A binder for this site on the Bacillota UPF0122 protein GX060_08955 faces a mixed chemical problem. The surface, made of helices and loops, sets acidic and basic side chains beside aromatic ones and exposed backbone. Covering it means displacing water, so any polar group that becomes buried needs a new partner.

Target sequence: MEHFIRVYQLFSFYGQLLTEKQRLAVEWYFGHDLSLAEIASELGISRQAVHDLLKRAEQTLTAYEEKLGLAESYARRQEQLAKLDQLLKQLRDDEADPRWQQVFALLAELSK

Starting antibody Fv: VH: QVQLQQPGAELVKPGASVKLSCKASGYTSTRNYIHWVKQRPGHGLEWIGEISLNSGRTNYNEKIQKKATLTADKSSSTAFMQLSSLTSEDSAVYYCARAGPYGIMDVWGAGTTVTVSS VL: DILLTQSPAILSVSPGERVSFSCRASQSVDKELHWYQQRTNGSPRLLIKYASESVSGIPSRFSGSGSGTDFTLSINSVESEDIANYYCQQLESFPYTFGSGTKLEIK

This is the structural model for those sequences.
């Protein structure tokens, strides 16, 4: 997995646990592709300070995932739900039965 | 390892335009900014601007030169710099350089020598 | 713009001597000061990042020091392959700027 994608993925799970400056820096850097100099200007700090802020944010996000495993658990659950969906479609004999609509609606909701 | 490929030379007439290319190859980080640097004899190194290969976002040296237009083609990992209304002052070697995750120009192309002559 | 003043313009030394290159910024660049080597007909090569940090593949005879406005690049024992121009660069703020350069010559 690309480093860029991984950090932003972890940010979606743990971003609210970062400091406000860390969260803004991560969002601008990884989400909006701002340069370190542009982020530094927006935050009123040095470019080196932005680099340090991003580095600490990445470390914090990684540490939360090592302890909590939320991103890994979510990925595993999504894989299991995809397998279940495939098996249910293979077992379905009567496509007109309205209970199939309820089954796949529930799977869609659980996959959120 | 990252490499940047630039054409070696361009001979152009005054008043014309030229489009210089910089093709990135090899492993690249999640963020790749391509910088353009001009070098004339006696004038040292002058930063022209930067462009993201990922997003096309640009920043230019607004106080020295607004002669350049930077573009990028993400699918080919190629950055371009168009120089317009060329004069003899534009005769120089133009380097591209890659800035990785921390924004340092750690990989440089061999440079393109642009010669503007009538 | 942040002006980077390099001195002297030319250094002429014998092999094995220690040499130092000076770079002075017109305002603080913290540690966002980077050093490059450019041999004749070559492209720039990164030598030192963040004023003093080593770069993979660069000989250990190269070192850097400084912070804020005054920076030094040093070669502790000059070799003939070190004949080149040396430039400092700041990345603290736009526009990014380079120093005027110092040419190293071997007697």
């Amino acid at each position: 997995m690309e480093h860029f994608i991984r950090v932003y993925q972890l940010f979606s799970f743990y971003g609210q646990l970062l400091t406000e400056k860390q969260r803004l820096a991560v969002e601008w850097y990884f989400g909006h592709d701002l340069s370190l100099a542009e982020i530094a200007s927006e935050l009123g700090i040095s470019r080196q300070a932005v680099h340090d802020l991003l580095k600490r944010a990445e470390q914090t996000l990684t540490a939360y995932e090592e302890k909590l495993g939320l991103a890994e658990s979510y990925a595993r659950r999504q894989e299991q739900l995809a397998k279940l969906d495939q098996l249910l479609k293979q077992l379905r004999d009567d496509e007109a039965d309205p209970r199939w609509q309820q089954v796949f609606a529930l799977l869609a909701e659980l996959s959120k | 390892q990252v490499q940047l490929q630039q054409p070696g030379a361009e001979l152009v007439k005054p008043g014309a335009s030229v489009k210089l290319s910089c093709k990135a190859s090899g492993y690249t980080s999640t963020r790749n900014y391509i910088h353009w640097v001009k070098q004339r004899p006696g004038h040292g190194l002058e930063w022209i601007g930067e462009i993201s290969l990922n997003s096309g976002r640009t920043n230019y040296n607004e106080k020295i030169q607004k002669k350049a237009t930077l573009t990028a083609d993400k699918s080919s990992s190629t950055a371009f710099m168009q120089l317009s209304s060329l004069t003899s002052e534009d005769s120089a070697v133009y380097y591209c350089a890659r800035a990785g995750p921390y924004g340092i120009m750690d990989v440089w192309g061999a440079g393109t020598t642009v010669t503007v002559s009538s | 713009d942040i002006l980077l003043t390099q001195s002297p313009a030319i250094l002429s030394v014998s092999p094995g001597e220690r040499v130092s290159f000076s770079c002075r910024a017109s305002q603080s660049v913290d540690k966002e000061l980077h050093w490059y080597q450019q041999r004749t007909n070559g492209s720039p090569r990164l030598l030192i990042k963040y004023a003093s940090e080593s770069v993979s593949g660069i000989p250990s005879r190269f070192s850097g020091s400084g912070s804020g406005t005054d920076f030094t690049l040093s070669i502790n024992s000059v070799e003939s392959e070190d004949i080149a121009n040396y430039y400092c660069q700041q990345l603290e703020s736009f526009p990014y700027t380079f120093g005027s350069g110092t040419k190293l010559e071997i007697k």

None of these binders has been made or tested; all structures and binding effects are predictions. Antibody residues carry HC (heavy chain) or LC (light chain), residues without a prefix are the target's, and numbering runs sequentially along each chain. Each step modifies the running best, initially the starting antibody.

Step 1. Is binding lost with HC Arg57→Tyr, HC Gly103→Trp and HC Ile104→Asp?

Result: Yes, predicted binding declines. In the starting design, HC Arg57 lies against Leu34 and forms a salt bridge with Glu38, while the backbone of HC Gly103 hydrogen-bonds to Arg47. The variant has no reliable pose, so lost charge pairing and crowding by tryptophan are only possible explanations.

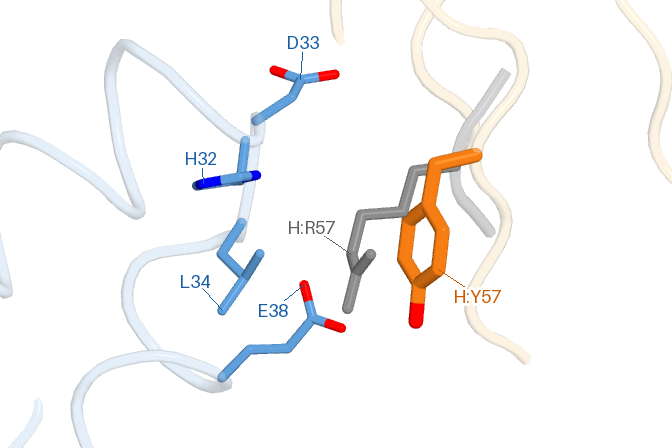
HC Arg57→Tyr, overlaid on the earlier pose near Leu34 and Glu38, with the old side chain gray, the new one orange and target residues blue. In every panel, a dashed line is a polar contact in that particular model; the text counts only contacts that most of the models share.

Step 2. Is the LC Tyr96→Phe variant a stronger or weaker binder than the running best?

Result: Neither, it is predicted to be about on par. Both rings rest on Ala37, so the hydroxyl seems dispensable here. The starting design stays.

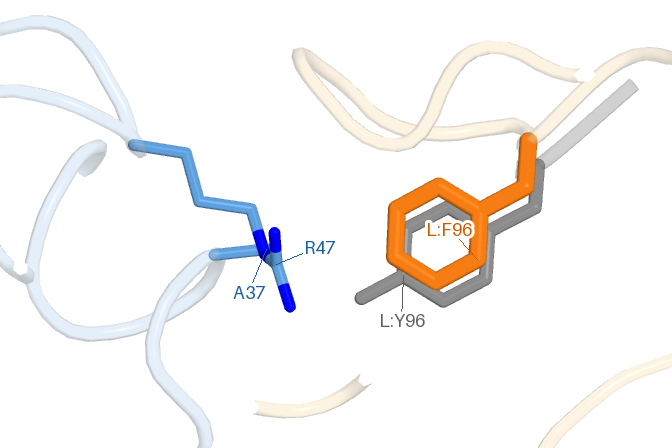
LC Tyr96→Phe with Ala37 and Arg47.

Step 3. Is the variant with HC Thr30→Asn and HC Arg31→Lys predicted to bind more strongly?

Result: No, it appears comparable, and neither swap is kept. In CDR-H1, lysine preserves arginine's salt bridge to Asp33 and its hydrogen bonds to the backbone of Tyr29 and Leu34, though it gives up Phe4. HC position 30 only grazes the target with either residue.

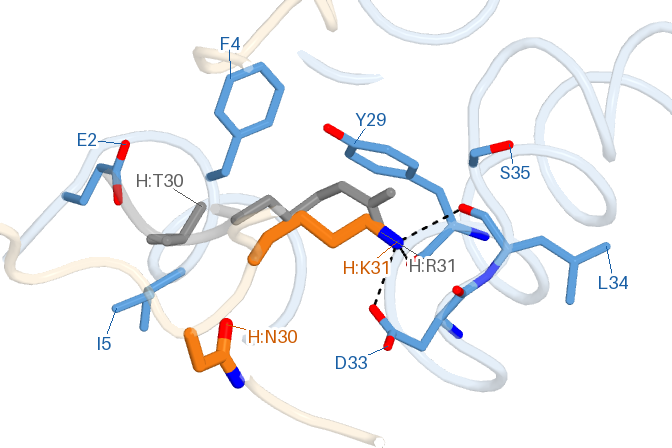
HC Arg31→Lys and HC Thr30→Asn with Phe4, Tyr29, Asp33 and Leu34.

Step 4. Do HC Ser55→Lys, HC Tyr102→Thr, HC Ile104→Trp and LC Glu92→Ser make a weaker or stronger partner for the target?

Result: Weaker, the prediction suggests. The original HC Ser55 hydrogen-bonds to Asp33, HC Tyr102 touches His51 and Arg47, and LC Glu92 meets Ser46 and the Arg47 backbone. With so much altered and no dependable pose, the cause stays open.

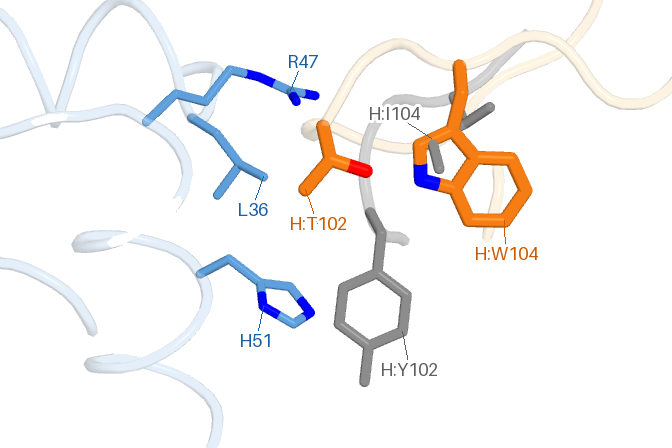
HC Tyr102→Thr and HC Ile104→Trp, overlaid on the earlier pose near Leu36, Arg47 and His51.

Step 5. Is binding lost with HC Arg57→Ile alone?

Result: Yes, modelled binding falls, and the variant's placement is uncertain. Isoleucine could in principle pack against Leu34, but it cannot pair with Glu38. This single swap suggests that the long, positive side chain matters at this CDR-H2 position.

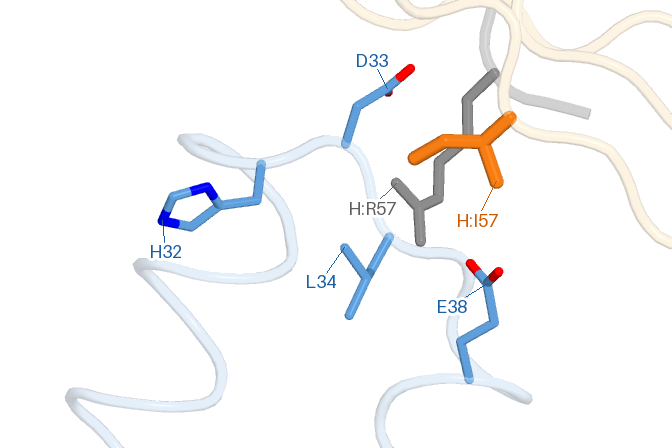
HC Arg57→Ile with Asp33, Leu34 and Glu38.

Step 6. Do HC Arg31→Asn, HC Tyr33→Trp and LC Phe94→Tyr give a stronger or weaker binder than the running best?

Result: Stronger, as predicted, and all three are carried forward. HC Asn31 keeps the backbone bonds to Tyr29 and Leu34 and replaces the Asp33 salt bridge with a hydrogen bond. HC Trp33 trades a bond to the Asp33 backbone for packing on Leu34 and Ser35. LC Tyr94 still covers Ala37, and now also hydrogen-bonds to Ser35. Fuller coverage of this stretch may explain the gain.

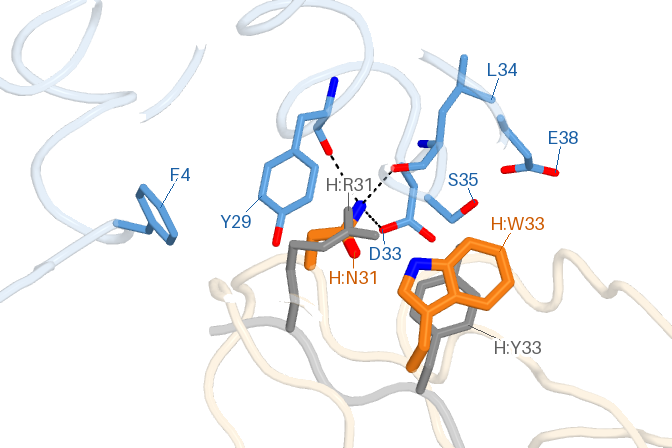
HC Arg31→Asn and HC Tyr33→Trp with Tyr29, Asp33, Leu34 and Ser35.

Step 7. Are HC Thr28→Met, HC Thr30→Leu, HC Asn54→His and HC Asn59→Thr predicted to strengthen binding?

Result: No, the variant appears to bind more weakly. Both original threonines touch Ile5; the methionine finds no steady partner, and the leucine lies on Phe4 instead. HC His54 still meets Asp33, but HC Thr59 loses the hydrogen bond to Glu38. Either loss could contribute.

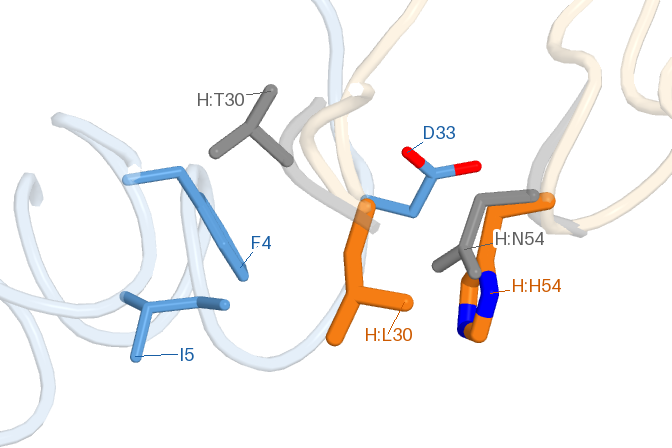
HC Thr30→Leu and HC Asn54→His with Phe4, Ile5 and Asp33.

Step 8. Does the reversal HC Asn31→Arg make a weaker or stronger partner?

Result: Apparently neither, by prediction, so asparagine stays. Arginine restores the Asp33 salt bridge and Phe4 contact to no net benefit. The backbone bonds that both residues make may matter more than charge, and the gain in step 6 probably comes from HC Trp33, LC Tyr94 or both.

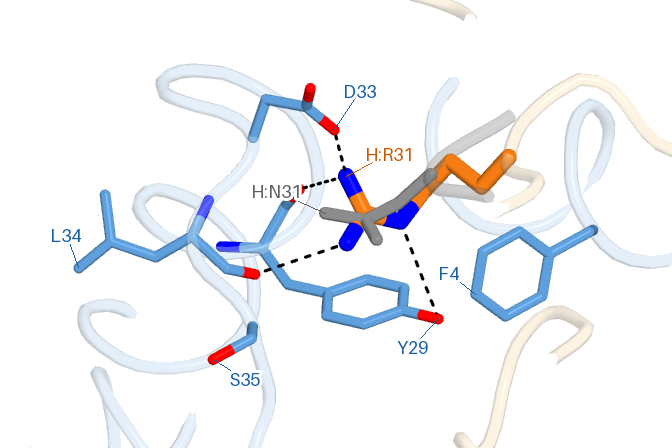
HC Asn31→Arg with Phe4, Tyr29, Asp33 and Leu34.

Step 9. Is binding lost with HC Ser55→Lys, HC Arg57→Trp and HC Tyr102→Leu?

Result: Yes, predicted binding drops sharply, and no clear pose emerges. The swaps remove the serine that bonds to Asp33 and the arginine that pairs with Glu38, while HC Tyr102 has only light contacts to lose. The outcome fits step 5, though the blame cannot be divided.

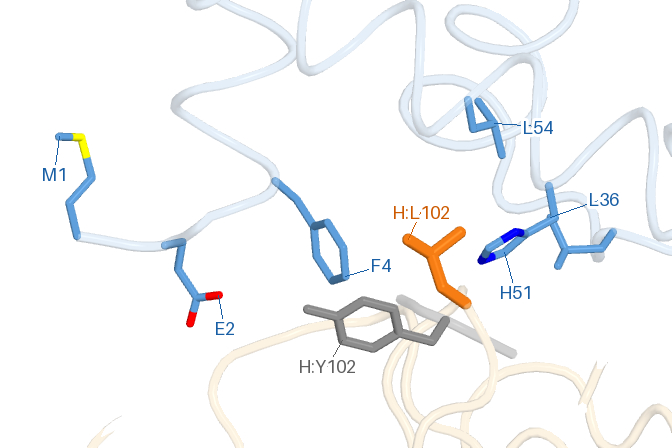
HC Tyr102→Leu with Phe4, Leu36, His51 and Leu54.

Step 10. Do HC Ser55→Pro, HC Asn59→Gln, HC Pro101→Val and HC Gly103→Met give a stronger or weaker binder than the running best?

Result: Much weaker in the model, with no trustworthy pose. In the running best, these positions hydrogen-bond to Asp33, Glu38, Tyr29 and Arg47, respectively. Introducing proline or replacing glycine restricts backbone shape, so CDR-H2 or CDR-H3 may no longer fit.

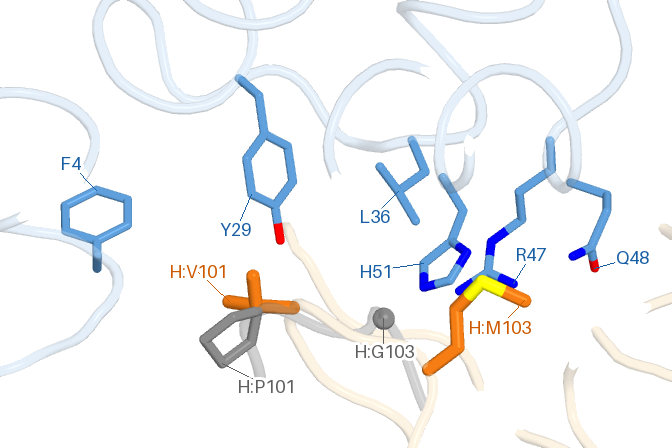
HC Gly103→Met and HC Pro101→Val with Phe4, Tyr29 and Arg47.

Step 11. Is the variant with HC Tyr102→Arg and LC Tyr96→Asn predicted to bind more strongly?

Result: No, it appears to bind far more weakly, and its position is unresolved. Both tyrosines only brush the target, near Arg47, so their contacts do not explain the drop. The rings may support the antibody's loops, or the new positive charge may repel Arg47.

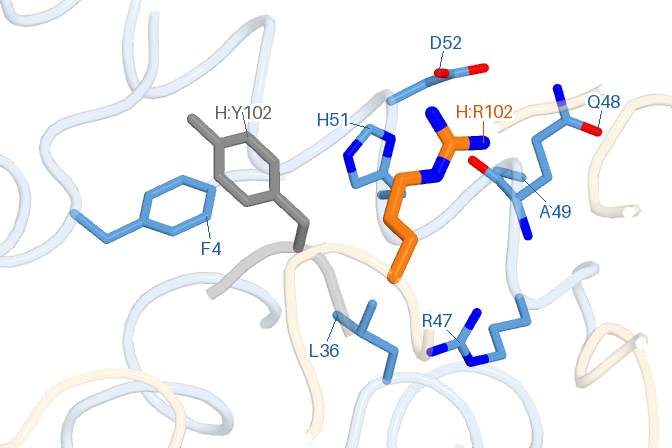
HC Tyr102→Arg, overlaid on the earlier pose near Phe4, Arg47 and His51.

Step 12. Is the LC Glu32→Asp variant a weaker or stronger partner for the target?

Result: Stronger, it appears from the model, and it becomes the running best. The shorter acid in CDR-L1 keeps the Arg47 salt bridge but sheds its packing against Arg47 and Gln48. LC Tyr50 now hydrogen-bonds to Arg47 and touches Gln48, suggesting that aspartate leaves it room. The gain comes even though HC Ser52 and HC Ser55 lose their bonds to Asp33.

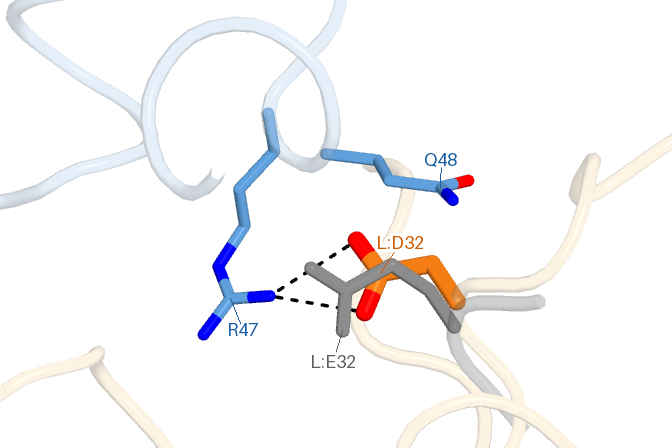
LC Glu32→Asp with Arg47 and Gln48.

Step 13. Is binding lost with HC Arg57→Ser, LC Asp30→Tyr, LC Lys31→Ile and LC Tyr50→Phe?

Result: Yes, computed binding declines steeply, with no settled pose. Serine cannot form the Glu38 salt bridge, and phenylalanine lacks the hydroxyl for bonding to Arg47. The other two swaps put hydrophobic groups beside polar Gln48. Any of these could hurt.

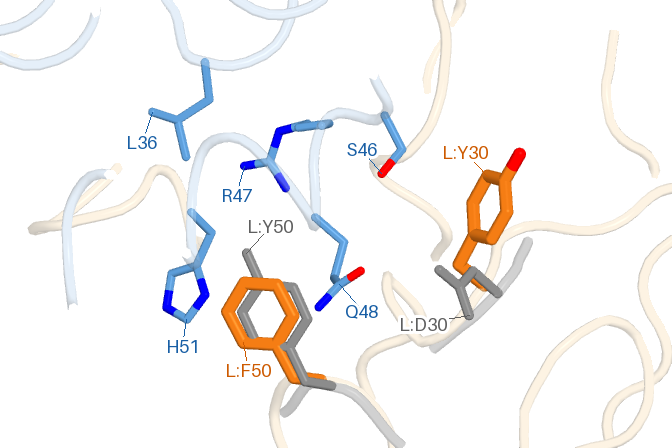
LC Tyr50→Phe and LC Asp30→Tyr with Ser46, Arg47, Gln48 and His51.

Step 14. Do HC Arg57→Leu, HC Pro101→Phe and LC Asp32→Ser give a stronger or weaker binder than the running best?

Result: Far weaker, by prediction, and the variant cannot be placed with confidence. The salt-bridge partners of Glu38 and Arg47 disappear together, a plausible cause. A large ring also replaces the compact proline that rests on Phe4.

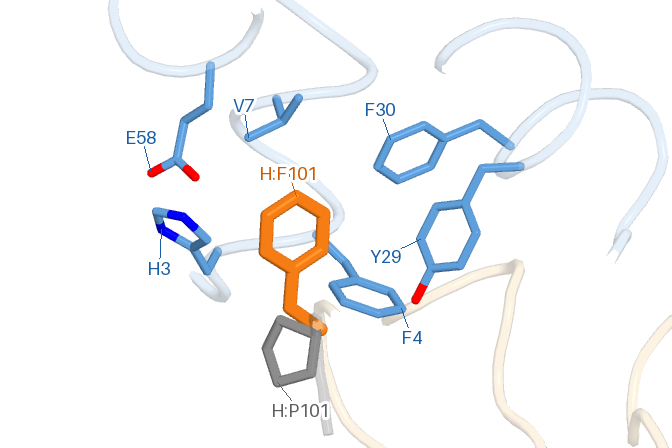
HC Pro101→Phe with Phe4, Tyr29 and Phe30.

Step 15. Are HC Asn31→Tyr and HC Tyr102→Phe predicted to strengthen binding?

Result: No, the pair appears to weaken it. HC Tyr31 touches Tyr29 but lacks the backbone bonds that arginine, lysine and asparagine all make. HC Tyr102 by now lies along His51, Leu54 and Lys55 and hydrogen-bonds to Glu58; phenylalanine loses that bond and sits against Phe4 and His51. Both swaps give up polar contacts, which may be the cost.

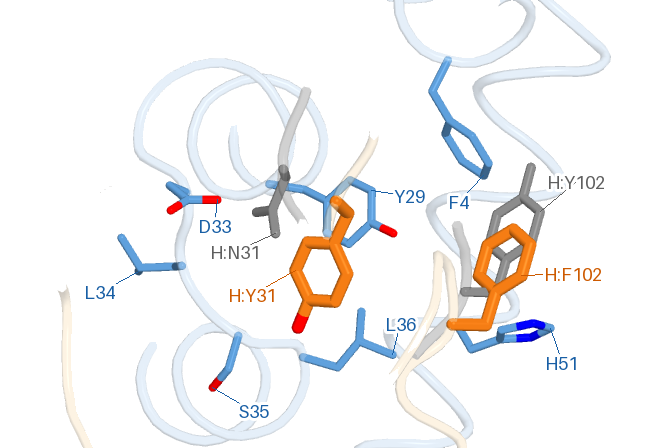
HC Tyr102→Phe and HC Asn31→Tyr with Phe4, Tyr29, Leu34 and His51.

Step 16. Do HC Ile104→Thr, LC Lys31→Asn, LC Glu92→Leu and LC Tyr94→Val make a weaker or stronger partner?

Result: Much weaker, the model indicates. LC Asn31 keeps the backbone bond to Gln48, and HC position 104 and LC position 92 remain marginal contacts. The clearest change is that LC Val94 reaches neither Ser35 nor Ala37, making it a suspect. The bond from HC Asn59 to Glu38 also goes.

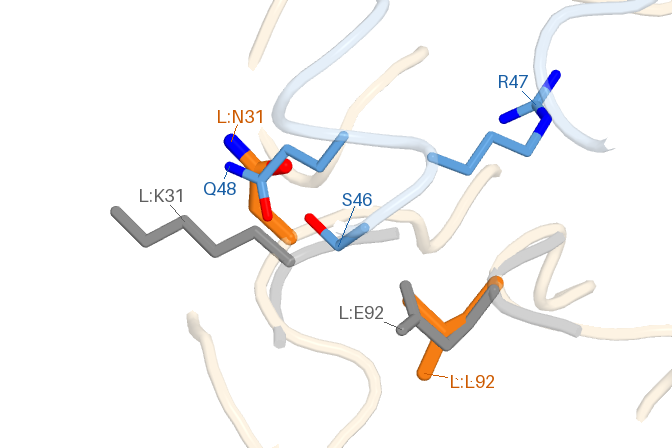
LC Lys31→Asn and LC Glu92→Leu with Ser46, Arg47 and Gln48.

Step 17. Is binding lost with LC Asp30→Glu and LC Tyr50→Trp?

Result: No, predicted binding is gained, and both swaps are kept. Where aspartate only skims Gln48, the longer glutamate packs against it and hydrogen-bonds to Ser46. In CDR-L2, tryptophan gives up tyrosine's hydrogen bond to Arg47 but lies against Arg47, Gln48 and His51. Extra reach, a broader ring or both may be responsible.

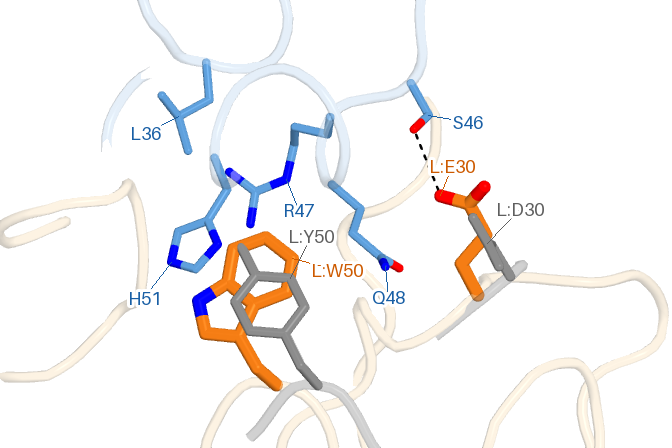
LC Tyr50→Trp and LC Asp30→Glu with Ser46, Arg47, Gln48 and His51.

Step 18. Do HC Ser55→Thr, HC Pro101→Thr, HC Ile104→Pro and LC Glu53→His give a stronger or weaker binder than the running best?

Result: Stronger in the prediction, and all four are adopted. Their own contacts do not explain this: each touches the target lightly at most, and LC His53 forfeits a salt bridge with Lys55. Elsewhere, HC Tyr102 leaves His51 and gains Tyr29 and Phe30, while HC Arg57 packs against Glu38. Moving the proline may reshape CDR-H3, but no swap can be credited alone.

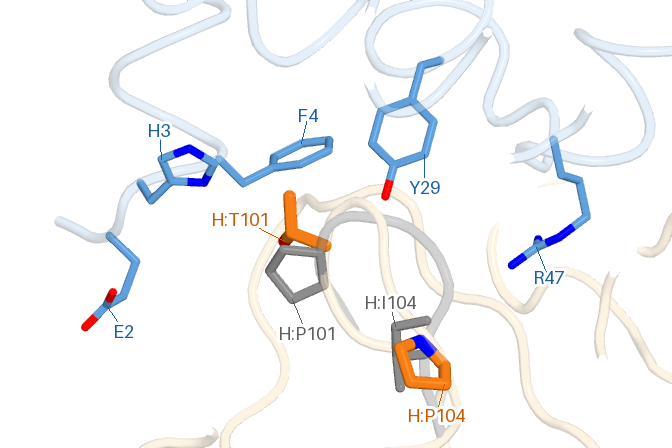
HC Pro101→Thr and HC Ile104→Pro with His3, Phe4, Tyr29 and Arg47.

This design, combining steps 6, 12, 17 and 18, is the overall best. It is predicted to bind far better than the start, though confidence in its interface is only moderate.

Final sequence: VH: QVQLQQPGAELVKPGASVKLSCKASGYTSTNNWIHWVKQRPGHGLEWIGEISLNTGRTNYNEKIQKKATLTADKSSSTAFMQLSSLTSEDSAVYYCARAGTYGPMDVWGAGTTVTVSS VL: DILLTQSPAILSVSPGERVSFSCRASQSVEKDLHWYQQRTNGSPRLLIKWASHSVSGIPSRFSGSGSGTDFTLSINSVESEDIANYYCQQLESYPYTFGSGTKLEIK

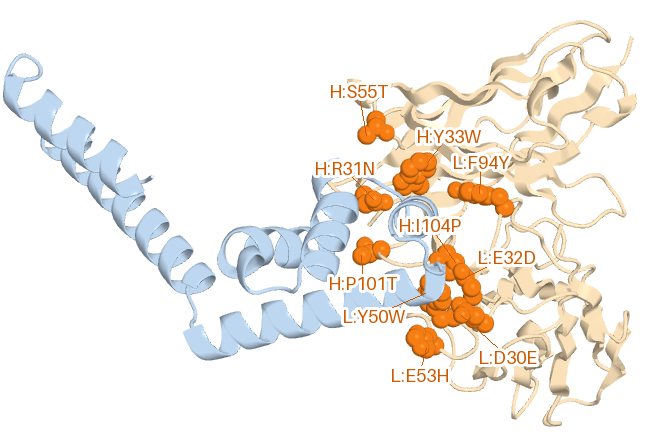
The final complex, with the target pale blue, the binder pale orange and side chains that differ from the start as orange spheres.

The predictions favor a binder that answers two charges: HC Arg57 for Glu38, and a short acid, LC Asp32, for Arg47. These positions have the most direct support, from single swaps. Around Asp33 and the backbone of Tyr29 and Leu34, they favor hydrogen-bond donors, such as asparagine or arginine at HC position 31, backed by HC Ser52 and HC Asn54.

On evidence from grouped swaps, they also favor aromatic cover: HC Trp33 at Ser35, LC Tyr94 at Ala37, LC Trp50 across Arg47, Gln48 and His51, and HC Tyr102 against Tyr29, Phe30 and Leu54, with its hydroxyl toward Glu58. LC Glu30 supplies the reach to Ser46.

The changes to avoid are neutralizing either charge partner, replacing HC Tyr102, putting bulk at HC Gly103 or a ring at HC position 31, and shrinking LC Tyr94. Apart from the loss of HC Arg57, these appear only alongside other swaps, so their individual predicted costs remain uncertain.